Target, hypoxanthine phosphoribosyltransferase from Bacteroidota: MGDFFSMKNIRIIDKNFEILYNSEDIQKKLSDIAKAINKDYKDKETPLFLCMLSGAYIFAADLLRQIKIPCEISFIKWSSYSGTESTGIIKEQMLPTIDVKGRDVIIIEDIVDTGVTIYNLSNKLKQLGAKSSRIATLLTKPSKLKVSIKLDYVGFEIADRFVIGYGMDYNEYGRNLNAIYQLTEI

Starting minibinder, 67 residues: METLEEFLARYEKEAREVKDHEEYILIMWAIFKVAANPDWFDIVRENNMTAQQVVDFVKEEEEKEKQ

In silico complex, binder last:
Amino acid sequence: MGDFFSMKNIRIIDKNFEILYNSEDIQKKLSDIAKAINKDYKDKETPLFLCMLSGAYIFAADLLRQIKIPCEISFIKWSSYSGTESTGIIKEQMLPTIDVKGRDVIIIEDIVDTGVTIYNLSNKLKQLGAKSSRIATLLTKPSKLKVSIKLDYVGFEIADRFVIGYGMDYNEYGRNLNAIYQLTEI
Amino acid sequence: METLEEFLARYEKEAREVKDHEEYILIMWAIFKVAANPDWFDIVRENNMTAQQVVDFVKEEEEKEKQ
């Protein structure tokens, strides 16, 4: 047995992280999610995947290579503020280059914690005439959820701790790690 | 110089011109990988890579990481 404790910890800038899910754990979950999506949409006309910038890229890349049905893929940047700030606004929005009207939409997200952003996006898609929308998220923090939404495809439910890796970053560091790490105690 | 958001919008449109579904997914996969890696994005952008060149670049870089 090697130094198990040492191999499972990393330091990024000023913070220490410990491994939460390794690559094998992640890929097994992605396979399950892909199977479910392939099954649920096999008789539907070309679902549209909307990938949220920016933490979901690696999850999306690995997931989509396992999608066997015809589909289209577009990017979306969408944010919501709680409280008063709305002017940052703007466009915080990068609308998809593909029209969502009449489409069966699957939103790809890295993590759903409060759910406010994804709730608002789901309502917007309905307003724009999407036929349906579902949510695929790699992670969710059930204890943080503040809205009533259904998460249709969930990789892992985690505690309320900061995570990095597999697309998720700390100050732009850690995205390309092939595992998910959680912040250790401060 | 082109931002990441402009790059994504442009390349997804290019990817949609491809008729073969497997090729389309491979291009989108490569675009996602580049989007997640600032060093790769800089290289791809500075060399004006085509969609196929991006796919080849990402495959080569991932093979190097396995060694």

The target site combines a helical stretch (Y57 to R65), a strand (E72 to F75) and loop residues including P70, T97 and I98. The binder meets it with helices 1 and 2. All structures and binding outcomes here come from a model, not from measurement. Each candidate makes one substitution in the current lead, the best design so far, and is compared with it.

## Candidate 1: F32V

What happens when F32, in binder helix 2, becomes valine?

Result: Predicted binding is weaker, and the starting design remains the current lead. The phenylalanine lies against target C51, Y57, A60, A61, L64, I73 and F75. Valine reaches only Y57, A61 and F75, and binder L8 also loses target Y57. Valine is probably too short for this hydrophobic patch.

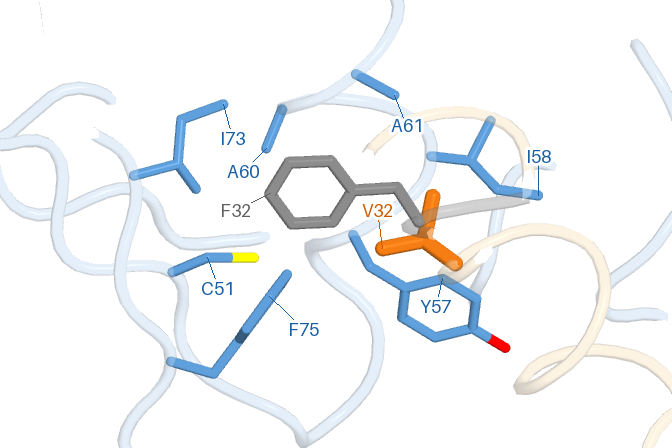
F32V, with the old side chain in gray, the new one in orange, and target residues including Y57, A61 and F75 in blue. In every panel, a dashed line is a polar contact in that particular model; the discussion ignores those that don't recur across predictions.

## Candidate 2: E12I

How does the binder fare with E12I in helix 1?

Result: Predicted affinity is lower, so E12 stays. Glutamate hydrogen-bonds to target S74 and T97, whereas isoleucine merely rests against S74 and F75. Binder R16 also loses its hydrogen bond to target T97. New salt bridges, from binder R16 to target E72 and binder K33 to target D62, apparently do not make up for the lost bonds.

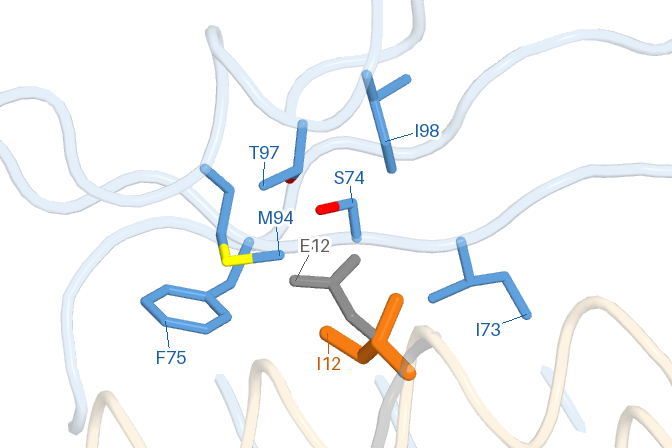
E12I beside target S74, F75, T97 and I98.

## Candidate 3: L26D

What follows from L26D, which puts a negative charge in binder helix 2?

Result: The substitution is predicted to stabilize the complex, and this candidate becomes the current lead. Leucine only grazes target R65, while aspartate forms a salt bridge with it. That pairing of opposite charges is the likely source of the gain.

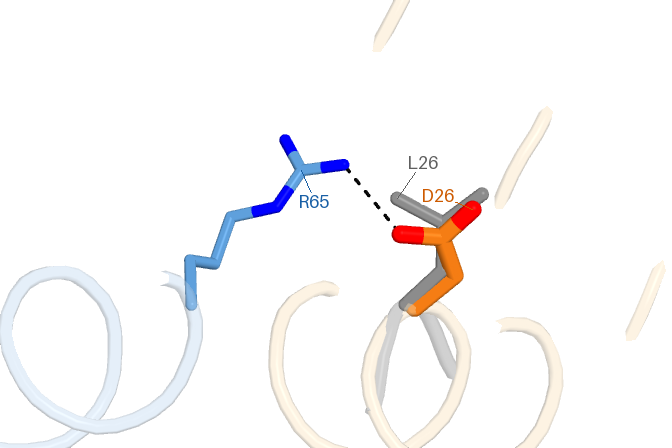
L26D next to target R65.

## Candidate 4: W29Q

What is the effect of exchanging W29 for glutamine in binder helix 2?

Result: Predicted binding is much weaker, and W29 is retained. Tryptophan lies against target A61 and R65. Glutamine still touches both and adds hydrogen bonds to R65 and the A61 backbone, while binder E22 gains a salt bridge to target R65. A broad aromatic face seems to be worth more here than these polar links.

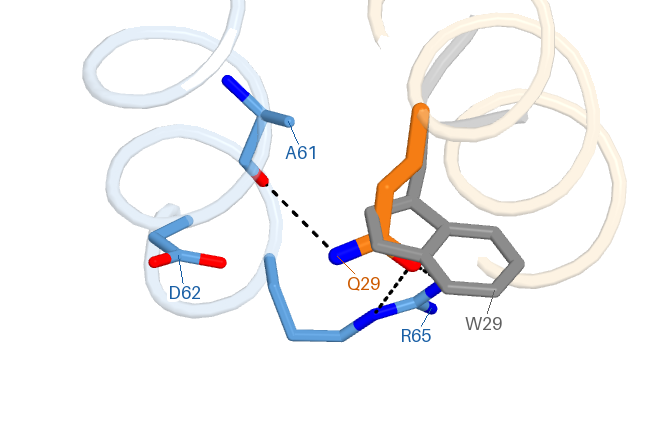
W29Q with target A61, D62 and R65.

## Candidate 5: A36L

How does the complex respond to A36L, at the end of binder helix 2?

Result: Predicted affinity is far lower, so alanine stays. Both side chains contact target Y57 and I58, and binder I25 gains contact with target L64, so the contacts alone do not explain the drop. One possibility is that leucine crowds a spot where the two proteins approach closely.

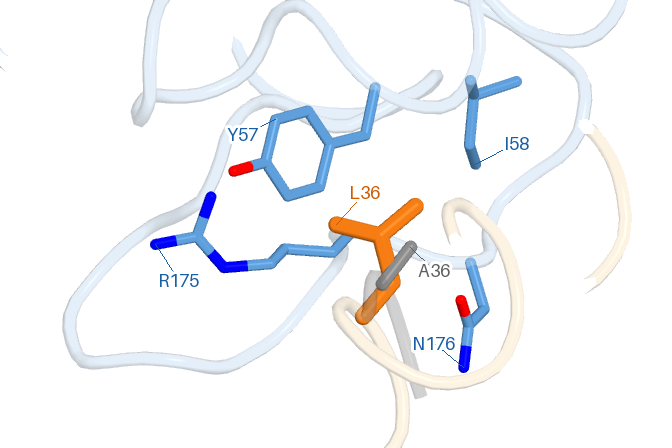
A36L near target Y57, I58, R175 and N176.

## Candidate 6: H21L

What does H21L do, early in binder helix 2?

Result: It is predicted to destabilize the complex and is not carried forward. Histidine touches P70 in a target loop, and leucine touches both P70 and its neighbor I69. The wider contact does not account for the loss, though a polar ring may suit this loop better than an aliphatic side chain.

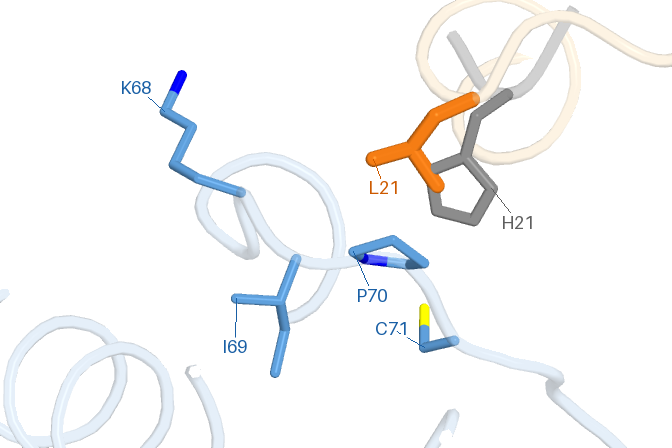
H21L beside target K68, I69, P70 and C71.

## Candidate 7: N37H

What comes of N37H, in the binder loop after helix 2?

Result: Predicted binding is about the same, and the current lead keeps N37. Asparagine hardly reaches target N176, whereas histidine settles against it. This added contact appears to contribute little.

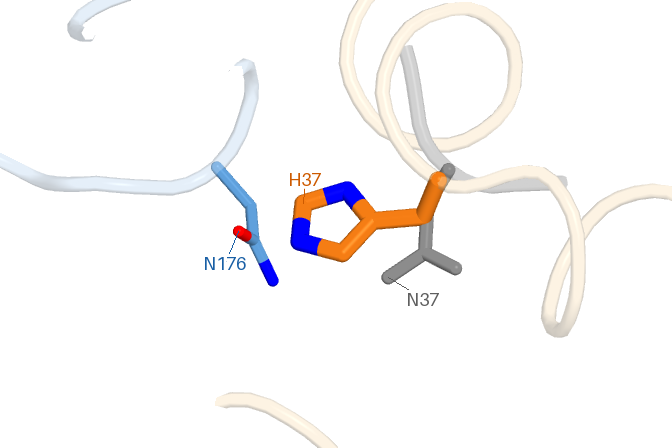
N37H next to target N176.

## Candidate 8: F32L

What happens when F32, in binder helix 2, becomes leucine?

Result: Predicted binding is stronger, and F32L joins L26D in the current lead. Leucine keeps target Y57, A60, A61 and F75 but gives up C51, L64 and I73, while binder L4 gains contact with target Y57. Longer than valine and less bulky than phenylalanine, leucine may fill the patch while letting the binder sit more comfortably.

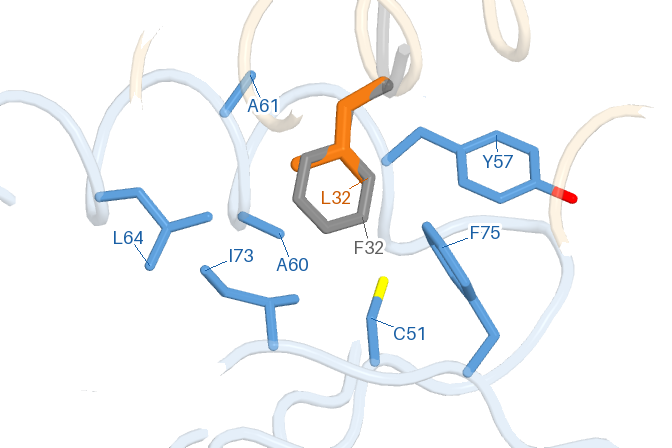
F32L among target C51, Y57, A60, A61, L64, I73 and F75.

## Candidate 9: W29Y

How does W29Y, a swap of aromatic rings in binder helix 2, compare?

Result: Predicted affinity is essentially unchanged, so W29 remains. Tyrosine covers target A61 and R65 just as tryptophan does. Set beside the glutamine result, this suggests that having an aromatic ring matters more than which of the two it is.

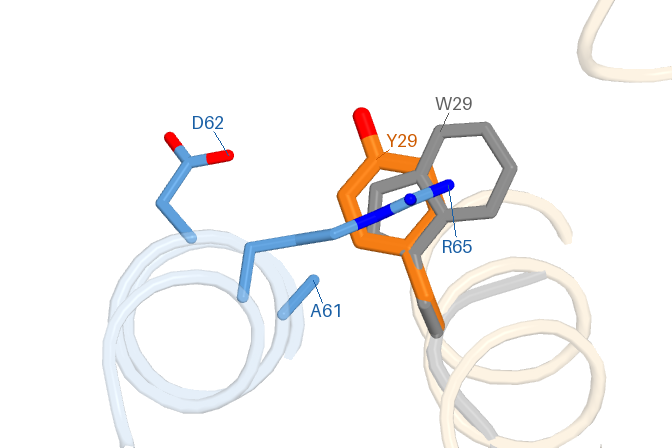
W29Y with target A61, D62 and R65.

## Candidate 10: Y24L

What is the effect of Y24L in binder helix 2?

Result: The substitution is predicted to destabilize the complex greatly and is dropped. Tyrosine lies along target E72 and I73 and hydrogen-bonds to the I73 backbone. Leucine only brushes target C71, and binder H21 loses target P70 and C71. Although binder H21 and I25 find new partners, an anchor on the target strand seems to be gone.

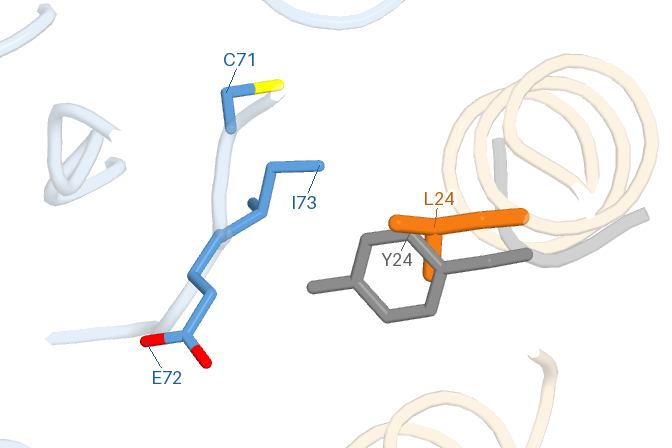
Y24L beside target C71, E72 and I73.

## Candidate 11: K33Q

What follows when K33Q removes a positive charge from binder helix 2?

Result: Predicted affinity is lower, and lysine stays. Both side chains touch target A61, so the contacts offer no explanation. Lysine may benefit from a longer-range attraction to nearby target D62 that neutral glutamine lacks.

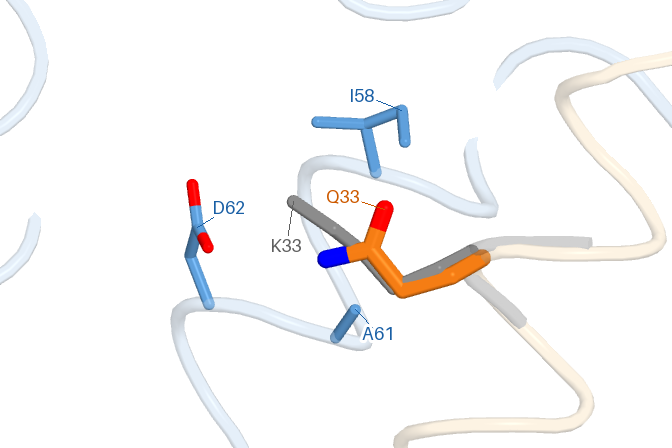
K33Q near target I58, A61 and D62.

## Candidate 12: A35Y

How does the binder fare with A35Y in helix 2?

Result: Predicted binding is far weaker, so A35 is kept. Alanine sits against target Y57, and tyrosine reaches L53 as well. However, binder L4 loses target Y57, and the contacts of binder H21 shift. The large ring may force the binder to sit differently on the site.

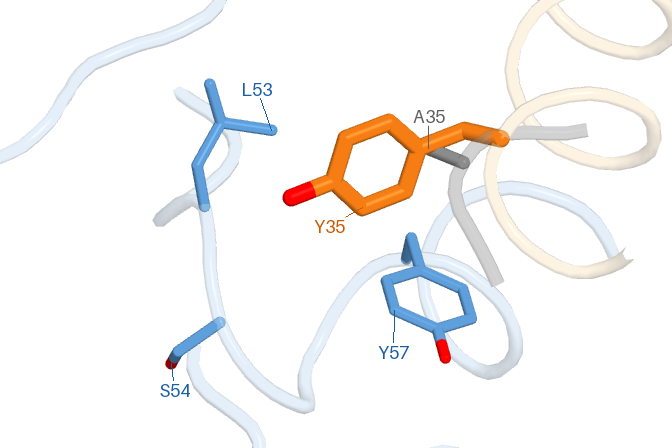
A35Y with target L53, S54 and Y57.

## Candidate 13: E12K

What does the charge reversal E12K do in binder helix 1?

Result: Predicted affinity is much lower, and the current lead stands. Lysine keeps a hydrogen bond to target S74 but loses T97, while binder R16 loses its hold on target T97 and I98. As with isoleucine, the links to target T97 vanish, suggesting that glutamate both bonds to that loop and helps position binder R16.

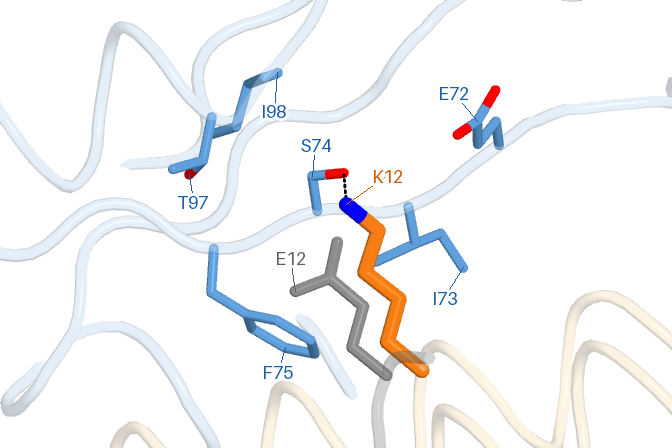
E12K near target E72, S74, T97 and I98.

## Candidate 14: R16N

What happens when R16, in binder helix 1, becomes asparagine?

Result: Predicted binding is weaker, so arginine is retained. It hydrogen-bonds to target T97 and leans on I98, whereas asparagine makes only glancing contact with I98. The shorter side chain probably cannot span the distance to the target loop.

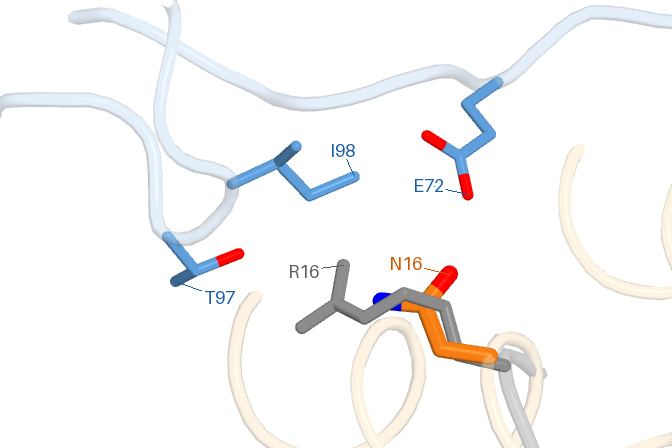
R16N with target E72, T97 and I98.

## Candidate 15: M28K

How does the complex respond to M28K in binder helix 2?

Result: Lysine is predicted to destabilize it severely, and M28 stays. Like methionine, lysine contacts target I73 and F75, and it adds a hydrogen bond to the I73 backbone. Meanwhile, binder E12 loses its bonds to target S74 and T97. That disruption and the cost of burying a charge against hydrophobic residues probably outweigh the new bond.

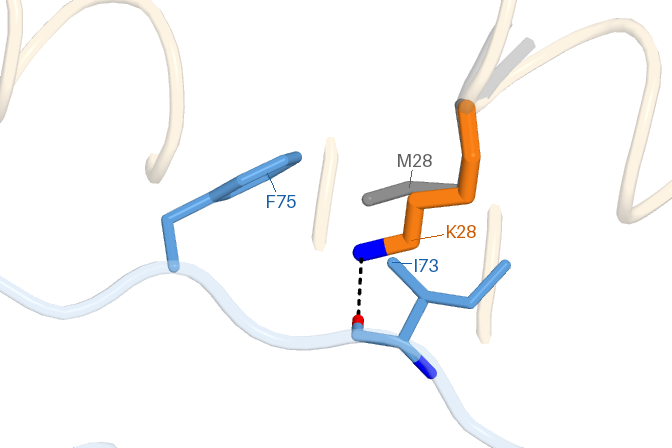
M28K beside target I73 and F75.

## Candidate 16: I31A

What comes of I31A in binder helix 2?

Result: With alanine, predicted affinity is lower, so I31 is kept. Isoleucine rests on target F75, while alanine makes no lasting contact with the target. The loss likely reflects reduced hydrophobic cover of that ring.

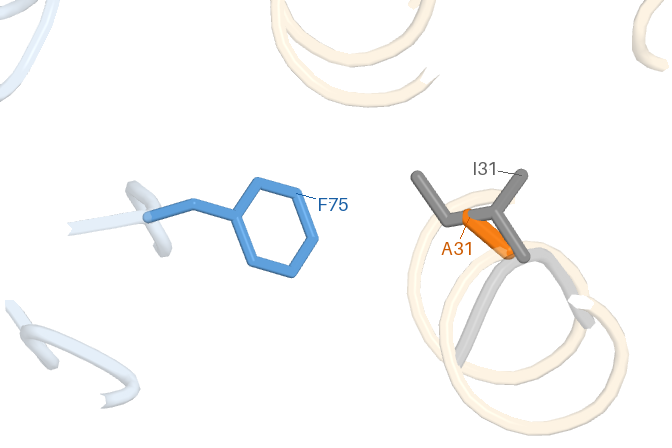
I31A next to target F75.

## Candidate 17: Q52K

What is the effect of Q52K in binder helix 4?

Result: Predicted binding holds roughly level, and the substitution is not adopted. Neither glutamine nor lysine has a persistent contact with the target, which is probably why the added charge matters so little.

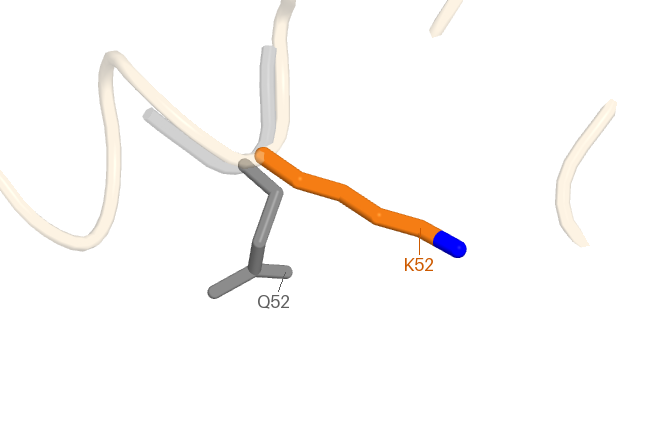
Q52K, with no target residue close enough to be drawn.

## Candidate 18: Y24F

How does the binder fare with Y24F in helix 2?

Result: Predicted binding is much weaker, and tyrosine stays. Phenylalanine touches target C71 and I73 but loses E72 and the hydrogen bond to the I73 backbone. Other contacts rearrange, with binder H21 leaving target P70 and C71, and binder I31 leaving target F75. Since the two side chains differ only by a hydroxyl, its hydrogen bond is probably what both phenylalanine and leucine fail to supply.

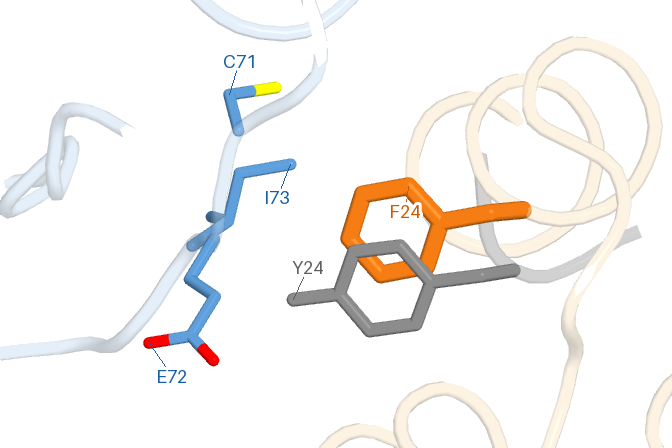
Y24F beside target C71, E72 and I73.

## The resulting design

Candidate 8, carrying L26D and F32L, is the best overall. Its predicted binding is far stronger than that of the starting design, and its interface is modelled with confidence.

Final sequence: METLEEFLARYEKEAREVKDHEEYIDIMWAILKVAANPDWFDIVRENNMTAQQVVDFVKEEEEKEKQ

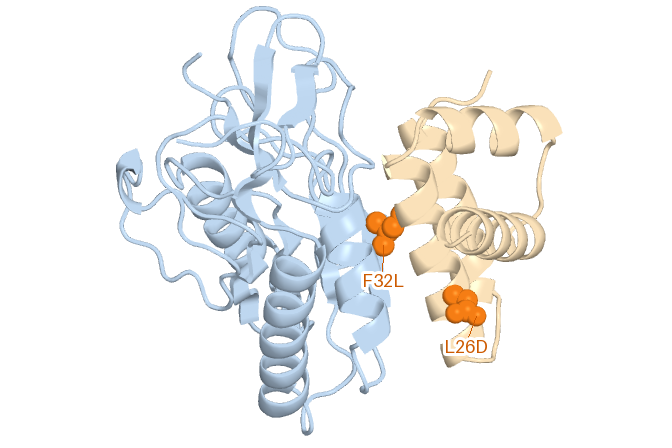
The whole final complex, with the target in pale blue, the binder in pale orange, and the side chains from L26D and F32L as orange spheres.

## What this target wants from a binder

The predictions favor well-fitted hydrophobic side chains over target Y57, A61, I73 and F75. Binder helix 2 supplies them with M28, I31 and L32, and leucine is preferred at position 32 to both valine and phenylalanine. Binder positions 35 and 36, facing target Y57, favor small alanines, while position 29 favors tryptophan or tyrosine against target A61 and R65.

Around this center, the predictions favor specific polar partners: binder Y24 for the backbone of target I73, binder E12 for target S74 and T97, binder R16 for target T97, and binder D26 for target R65. Binder H21 and K33 are also preferred to the replacements tried, for less clear reasons.

On the binder, they disfavor bulk at 35 or 36, lysine at 12 or 28, losing the ring at 29 or the hydroxyl at 24, and shortening 16 or 31. Extra contacts alone are a poor guide, since several substitutions add them and still lower predicted affinity.